# Mutations in a nanobody designed against a YagK/YfjJ domain-containing protein

The target is a YagK/YfjJ domain-containing protein from Vogesella.

Target sequence: MAHLASNQTPSHQQIVTTDQYHYLAAQRQAIAQTKASYGTAMVVSLELYLPQGSLTPSLSRSNDMIERFLECLQGSIDHAMISRSKLEGHPLHCRVRHACQCIMDDDEQPAFEMTLCLNPDAFNGLGLLDMTGRGLMSLIKQAWAKTLNIPLIQAAWLVGYPSVYRCHIYLSIFSMQLYFL

Starting nanobody, numbered sequentially along the chain: QVQLQESGGGLVQAGESLRLSCAASGGTSSLYAMGWFRQAPGKEREFVASIKVLDGDTYAMDFVKGRFTISRDNSKNTLYLQMNSLKPEDTAVYYCAAGLKKSRGNKASSYDYWGQGTQVTVSS

Folding the sequences together gives this model.
């Protein structure tokens, strides 16, 4: 985080970073900010794929896409937390923090590599078996579908997640990274 | 090490069905995706369908959409390919594959482990 950044706004943080060094710096900052807010951090590493045959987006278009994705995700999380706070009888809040960079996947097609940092009290994992549609992974897939303006079943395949969600996480680089419970 | 063993191939008439199985053994708890590929004589290996291990999301190529269904039995670590309305152009060796890392999953390079293949022959 640049020392000029507001503690309430990420406007000074790039939405999509342009190289690995800045991506890792944004990742460390997102983790630190989340720990400051909640004591610990749930760290989720994922890839967001574009539909087959998509042209590589410009940095400006990439920023717009990822900003829309984060806004959709934050909105869905806020809605879920309001419902859960009522059911559990205490306030619950989860601010989404992130790091993101554009990569080329194995097909030489553009994709986004993303780290999300979340309140671990809000989510007890990826929620892959959650049938309510309010598990974390379901919210991520829905946000990507909205961002791409395509049906959910198509967008769901375009979200790459960690291969072992039950592994304990050590904070390092992405891919097999999962948070400690 | 993950080991994969295909079965269920054979000779059938056009319009008939087959179900391929792939038993996975070894360190399967780390798998991200499993998939089916096929290779006809003189052709490159091509992607057929894939399933993500943890959430069951599937993807299949257009040329088999509606005819082939990929599925997985988590309790038996077994991958299936139900092939209906078979055509002579479906004749190929079918390979089971498993991958450890997140990927788009429609290329052979996405997969780390491969079975030996099972022959499917569809006569007219």
């Amino acid at each position: 985080m640049a020392h000029l950044a507001s503690n309430q706004t990420p406007s000074h943080q790039q939405i999509v970073t342009t190289d690995q060094y800045h991506y890792l710096a944004a990742q460390r900052q997102a983790i630190a900010q989340t720990k400051a807010s909640y004591g610990t951090a749930m760290v989720v590493s994922l890839e967001l794929y574009l539909p087959q045959g998509s042209l590589t987006p410009s940095l400006s278009r990439s920023n717009d896409m990822i900003e829309r994705f984060l806004e959709c995700l934050q909105g869905s999380i806020d809605h879920a937390m309001i419902s859960r706070s009522k059911l559990e009888g205490h306030p619950l809040h989860c601010r989404v923090r992130h790091a993101c960079q554009c990569i080329m996947d194995d097909d030489e097609q553009p994709a986004f590599e993303m780290t999300l940092c979340l309140n671990p009290d809000a989510f007890n994992g990826l929620g892959l078996l959650d049938m309510t549609g309010r598990g974390l992974m379901s919210l991520i897939k829905q946000a990507w579908a909205k961002t791409l303006n395509i049906p959910l079943i198509q967008a769901a395949w375009l979200v790459g997640y960690p291969s072992v969600y039950r592994c304990h996480i050590y904070l390092s680089i992405f891919s097999m990274q999962l948070y400690f419970l | 090490q993950v080991q994969l063993q295909e079965s269920g191939g054979g000779l059938v008439q056009a319009g008939e069905s087959l179900r391929l199985s792939c038993a996975a053994s070894g360190g399967t708890s780390s798998l991200y995706a499993m998939g089916w590929f096929r290779q006809a004589p003189g052709k490159e290996r091509e992607f057929v369908a894939s399933i993500k291990v943890l959430d069951g999301d599937t993807y299949a190529m257009d040329f088999v959409k509606g005819r082939f269904t990929i599925s997985r039995d988590n309790s038996k670590n077994t991958l299936y390919l139900q092939m209906n309305s078979l055509k002579p152009e479906d004749t190929a060796v079918y390979y089971c594959a498993a991958g450890l890392k997140k990927s788009r999953g429609n290329k052979a390079s996405s997969y780390d482990y491969w079975g030996q293949g099972t022959q499917v022959t569809v006569s007219s």

All structures and outcomes are computed rather than measured, with each change in binding reflecting how a variant's predicted interface is rated.

## Round 1: Y59E

The nanobody's CDR2 mutation Y59E is disfavored by the calculation, so the starting design remains the template, the best design so far. Y59 rests against the target's W157, whereas the glutamate variant cannot be placed reliably. A carboxylate is probably a poor substitute for an aromatic ring beside tryptophan.

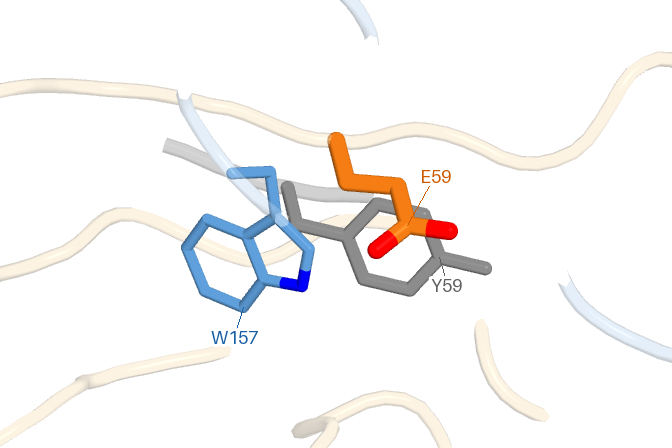
Y59E beside target W157, with the old side chain gray, the new one orange and target residues blue. Only one of the repeated predictions is pictured each time, with dashes for its possible hydrogen bonds; the text counts only contacts that most of the models share.

## Round 2: S30R

The calculation disfavors S30R in CDR1. S30 has no consistent contact with the target, and the arginine variant's position is uncertain, so the contacts leave this result unexplained.

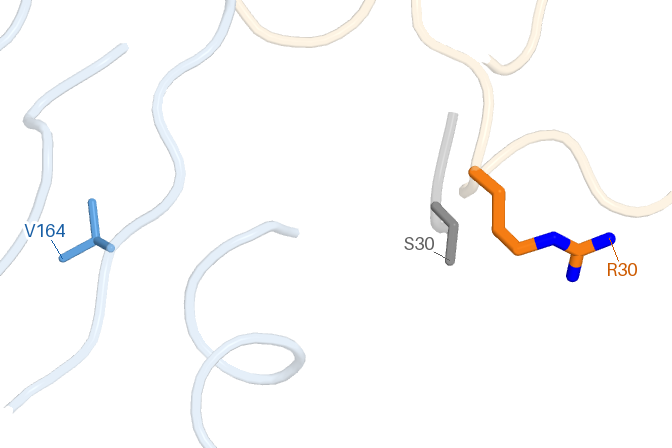
S30R with target V164.

## Round 3: K52L

K52L, in CDR2, is strongly disfavored. The lysine lies against target W157 and hydrogen-bonds to the backbone of A156, W157 and V159. Leucine's side chain cannot donate hydrogen bonds, which may explain why no dependable complex emerges.

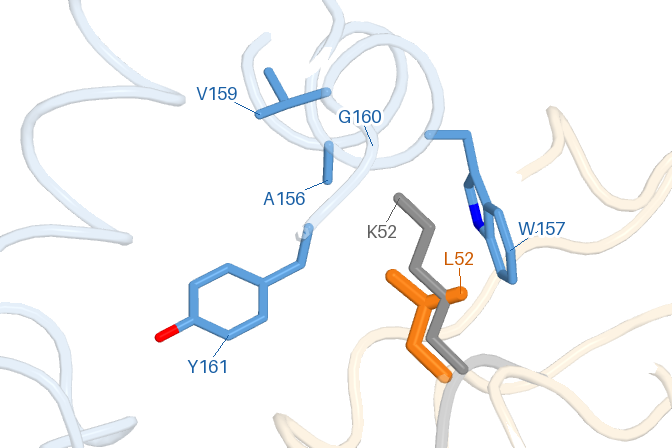
K52L with target A156, W157 and V159 to Y161.

## Round 4: L100N

In CDR3, L100N is disfavored relative to the template. The leucine does not steadily engage the target, and the variant has no trustworthy placement. No lost contact accounts for the decline.

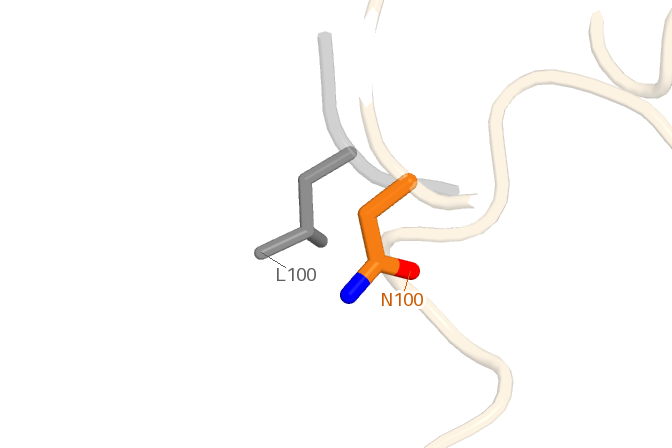
L100N, with no target residue near enough to be drawn.

## Round 5: Y32W

Enlarging a CDR1 aromatic residue through Y32W is disfavored. Y32 sits against the target's Y161, while the tryptophan variant settles into no clear arrangement. The larger ring may fit this surface less well.

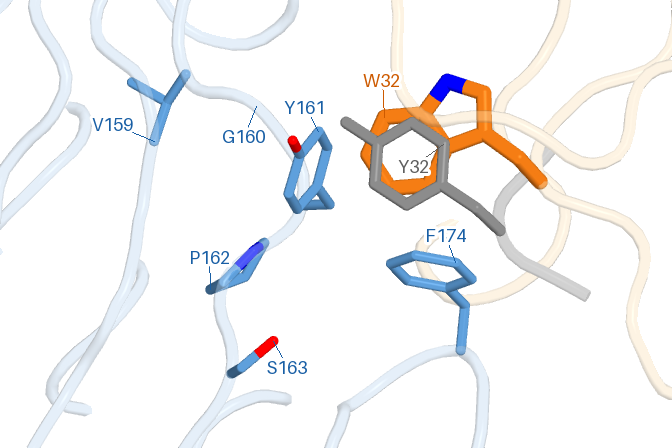
Y32W with target V159 to S163 and F174.

## Round 6: R104P

The calculation heavily disfavors R104P in CDR3. The arginine forms a salt bridge with target D105 and a hydrogen bond to the L50 backbone, while its own backbone bonds to target W157. The variant cannot be positioned with confidence, plausibly because proline removes both the charge and the backbone NH while constraining the loop.

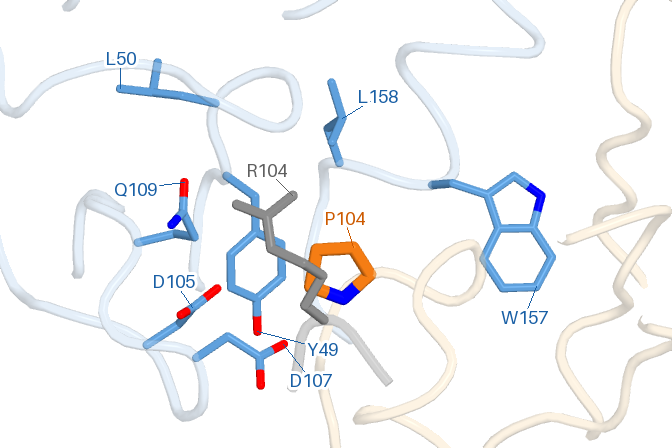
R104P with target residues including Y49, L50, D105 and W157.

## Round 7: K101S

K101S, in CDR3, is favored by the calculation and becomes part of the template. K101 only grazes the target's D106, and serine makes no persistent contact. The contacts therefore do not explain the gain, although a smaller residue might help the loop settle.

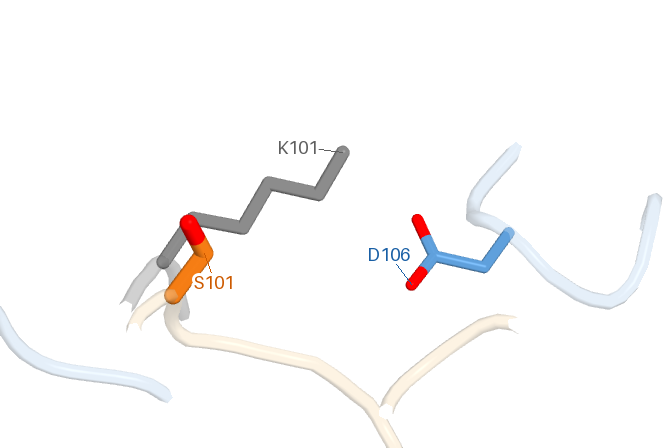
K101S near target D106.

## Round 8: Y32E

Against the template now carrying K101S, the CDR1 mutation Y32E is sharply disfavored. The ring that meets target Y161 gives way to a flexible, charged side chain, and no reliable binding mode is predicted. Loss of aromatic packing is a likely cause.

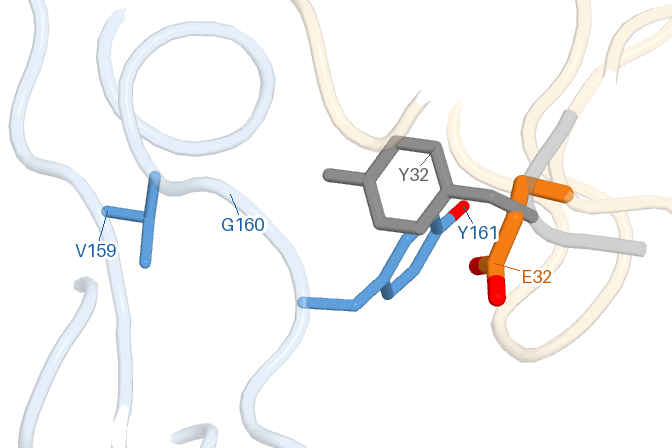
Y32E with target V159, G160 and Y161.

## Round 9: K52L

Repeated on the current template, K52L is again strongly disfavored. Here the CDR2 lysine touches target Y161 as well as W157, and still bonds to the backbone of A156, W157 and V159. The leucine variant's placement stays unresolved, reinforcing the inference that this backbone needs a hydrogen-bond donor.

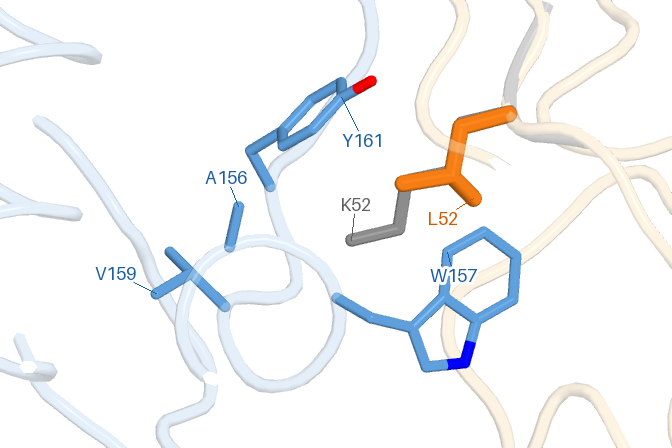
K52L laid onto the template's pose, with target A156, W157, V159 and Y161.

## Round 10: D55S

D55S in CDR2 is disfavored by a wide margin. The aspartate forms a salt bridge with target K141, and both touches and hydrogen-bonds to Y161. The variant yields no convincing complex, perhaps because the shorter, neutral serine cannot maintain the charge pair.

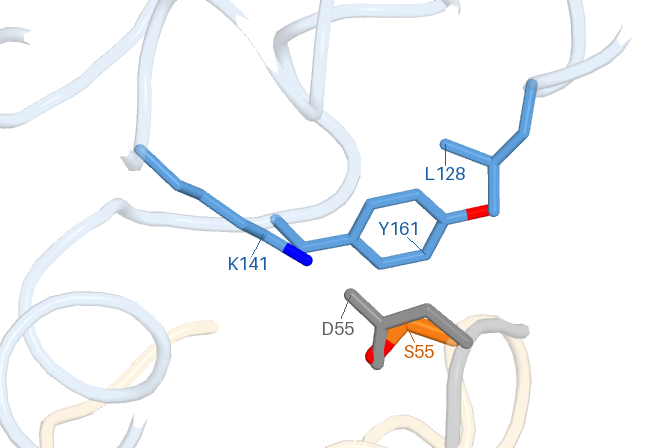
D55S with target L128, K141 and Y161.

## Round 11: Y32L

The calculation strongly disfavors Y32L in CDR1. Leucine is hydrophobic but lacks the flat ring that tyrosine presents to target Y161, and the variant's orientation is uncertain. Hydrophobicity alone appears insufficient here.

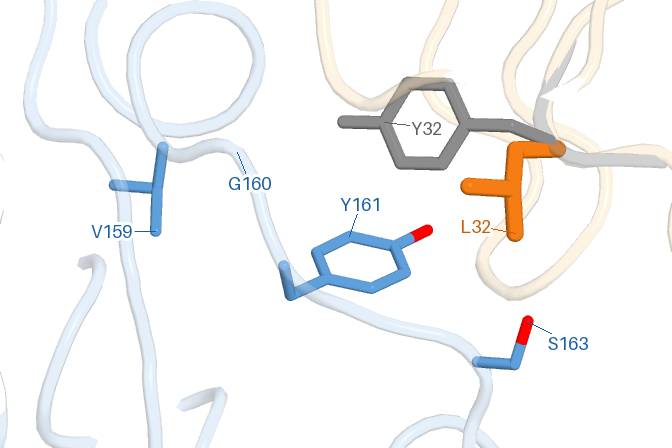
Y32L laid onto the template's pose, with target V159, G160, Y161 and S163.

## Round 12: Y32D

At the same position, Y32D is heavily disfavored. No dependable placement is found once a short acid replaces the ring beside target Y161. As with glutamate, the cost probably combines lost packing with a charge that prefers water.

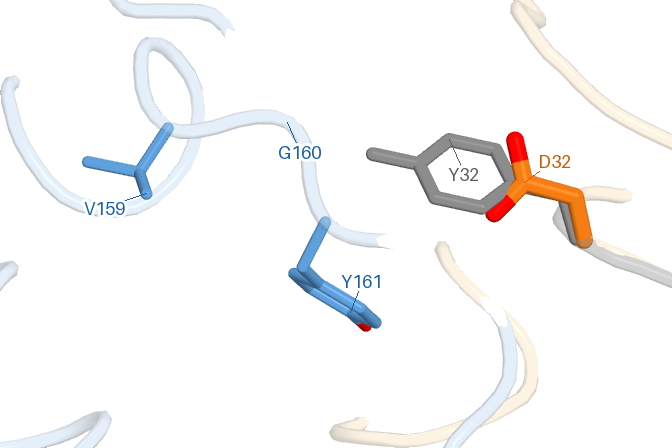
Y32D laid onto the template's pose, with target V159, G160 and Y161.

## Round 13: S103R

The CDR3 mutation S103R is strongly disfavored. S103 hydrogen-bonds to target Y49 through its backbone, which arginine could in principle also do. Yet the variant cannot be reliably positioned, suggesting that the added bulk or charge disturbs the loop's approach.

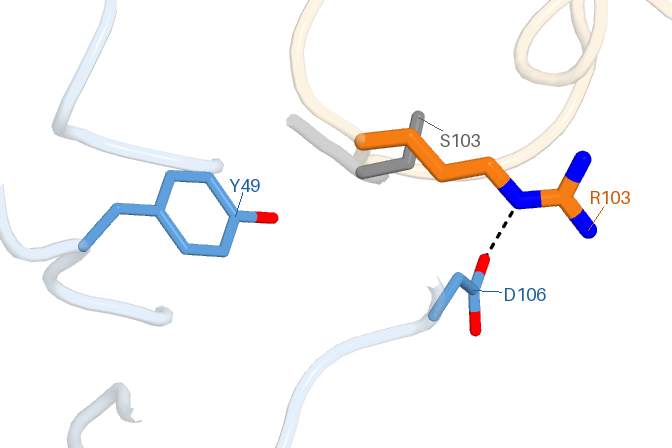
S103R with target Y49 and D106.

## Round 14: K102R

The calculation strongly favors K102R in CDR3, and it joins K101S in the template. The lysine lies against target E47, G160 and Y161. Arginine lies along L46, E47 and G160, forms a salt bridge with E47, and hydrogen-bonds to the S45 side chain and the backbone of S45 and G160. Since the charge is unchanged, the gain probably comes from the broad guanidinium group, which can reach several acceptors at once.

Elsewhere, nanobody Y32 gains a hydrogen bond to the backbone of target Y161, and the backbone of nanobody L54 also bonds to that residue, while nanobody D55 loses its bond to it. The nanobody's R104 now also rests against target Y49.

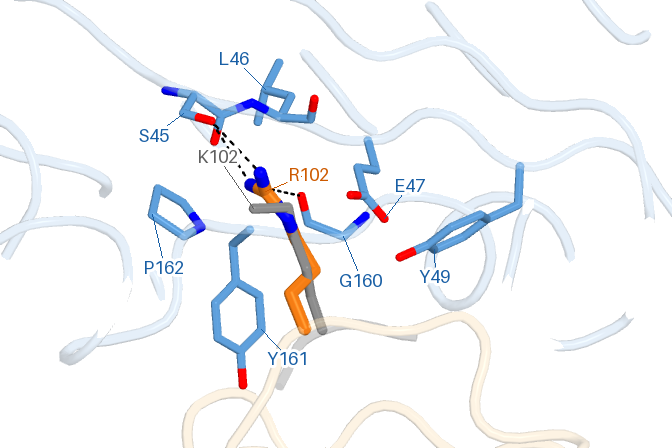
K102R with target S45 to E47, Y49 and G160 to P162.

## Round 15: R104G

On the updated template, R104G in CDR3 is sharply disfavored. R104 lies against target Y49, D105 and W157, pairs with the D105 charge and bonds to the L50 backbone, while its own backbone bonds to Y49 and D106. With glycine, no clear complex is predicted. Together with the proline result, this suggests that the arginine side chain anchors the loop.

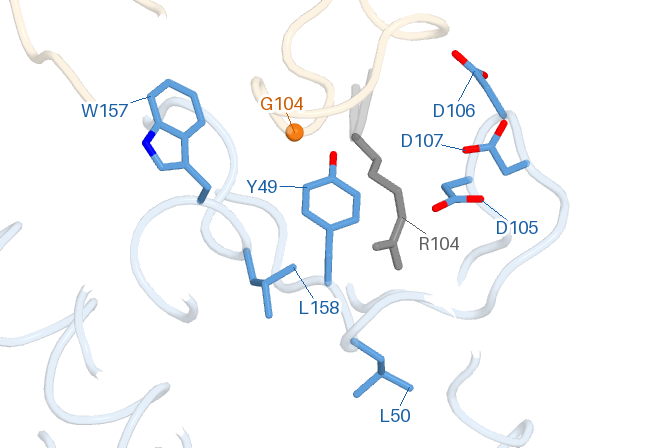
R104G with target residues including Y49, L50, D105, D106 and W157.

## Round 16: G105R

G105R, next along CDR3, is strongly disfavored. The glycine backbone hydrogen-bonds to target D106, whereas the arginine variant has no secure placement. Although this target loop is acidic, the position may lack room for a large side chain or require glycine's backbone freedom.

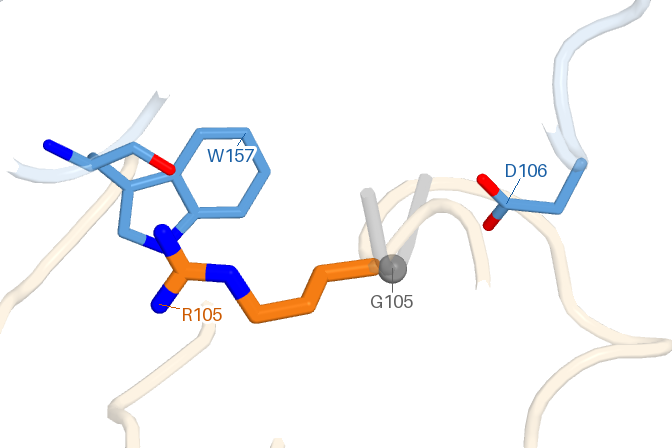
G105R laid onto the template's pose, with target D106 and W157.

## Round 17: K107T

The calculation disfavors K107T in CDR3. Threonine still touches target D107 but lacks the lysine's salt bridge to it. Hydrogen bonds also disappear between nanobody Y32 and the target's Y161 backbone, and between the nanobody's R104 backbone and target D106. The missing charge may thus loosen the wider interface.

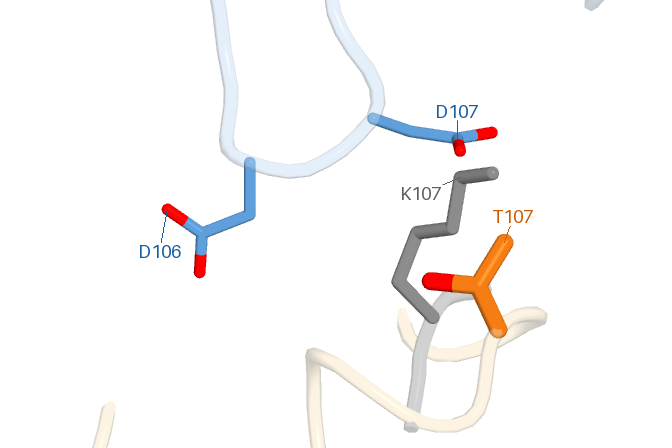
K107T with target D106 and D107.

## Round 18: Y32F

Y32F in CDR1 is heavily disfavored. In this template, Y32 contacts target Y161 and S163 and hydrogen-bonds to the Y161 backbone. Phenylalanine lacks only the hydroxyl, yet the variant cannot be placed confidently, implying that this group matters alongside the ring. Tryptophan, also aromatic and a donor, incurs a smaller penalty, though on an earlier template.

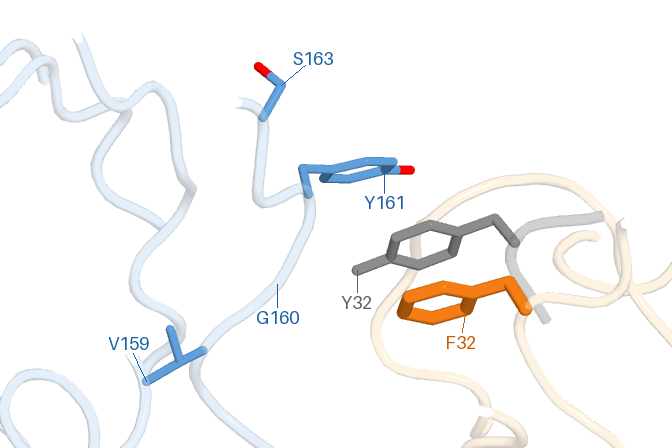
Y32F with target V159, G160, Y161 and S163.

## The design carrying K101S and K102R

The best design overall combines K101S and K102R. The calculation strongly favors it over the starting nanobody, and its interface is predicted with moderate confidence.

Final sequence: QVQLQESGGGLVQAGESLRLSCAASGGTSSLYAMGWFRQAPGKEREFVASIKVLDGDTYAMDFVKGRFTISRDNSKNTLYLQMNSLKPEDTAVYYCAAGLSRSRGNKASSYDYWGQGTQVTVSS

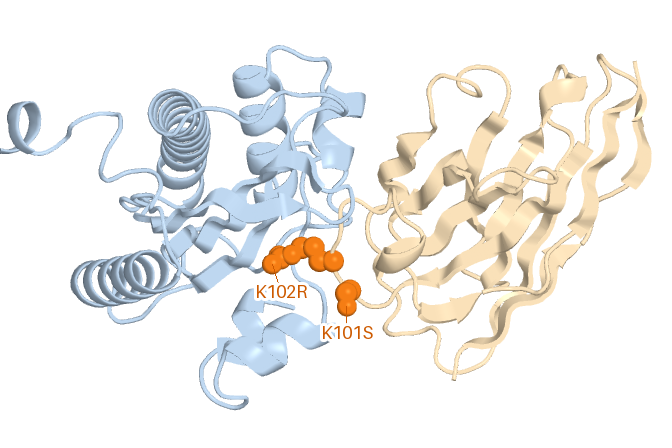
The final complex, with the target pale blue, the nanobody pale orange and the side chains introduced by K101S and K102R as orange spheres.

## What the predictions favor against this target

In CDR3, the predictions favor precisely placed positive charges: R102 against target E47 and the acceptors of S45 and G160, R104 against target D105, and K107 against target D107. Extra charge is not favored everywhere, since serine is preferred to lysine at nanobody position 101, and arginine is disfavored at 30, 103 and 105. The small S103 and G105, which contact the target through their backbones, are best retained, as is L100, for reasons the contacts do not reveal.

In CDR1 and CDR2, the preferred design keeps the ring and hydroxyl of Y32 beside target Y161, the ring of Y59 against target W157, the K52 amine at the target's W157 and V159 backbone, and the D55 acid opposite target K141. Nanobody L54, D57, N106 and S110 also make contacts but remain untested. Overall, the predictions argue against replacing these tyrosines, removing paired charges or hydrogen-bond donors, and crowding the small residues of CDR3.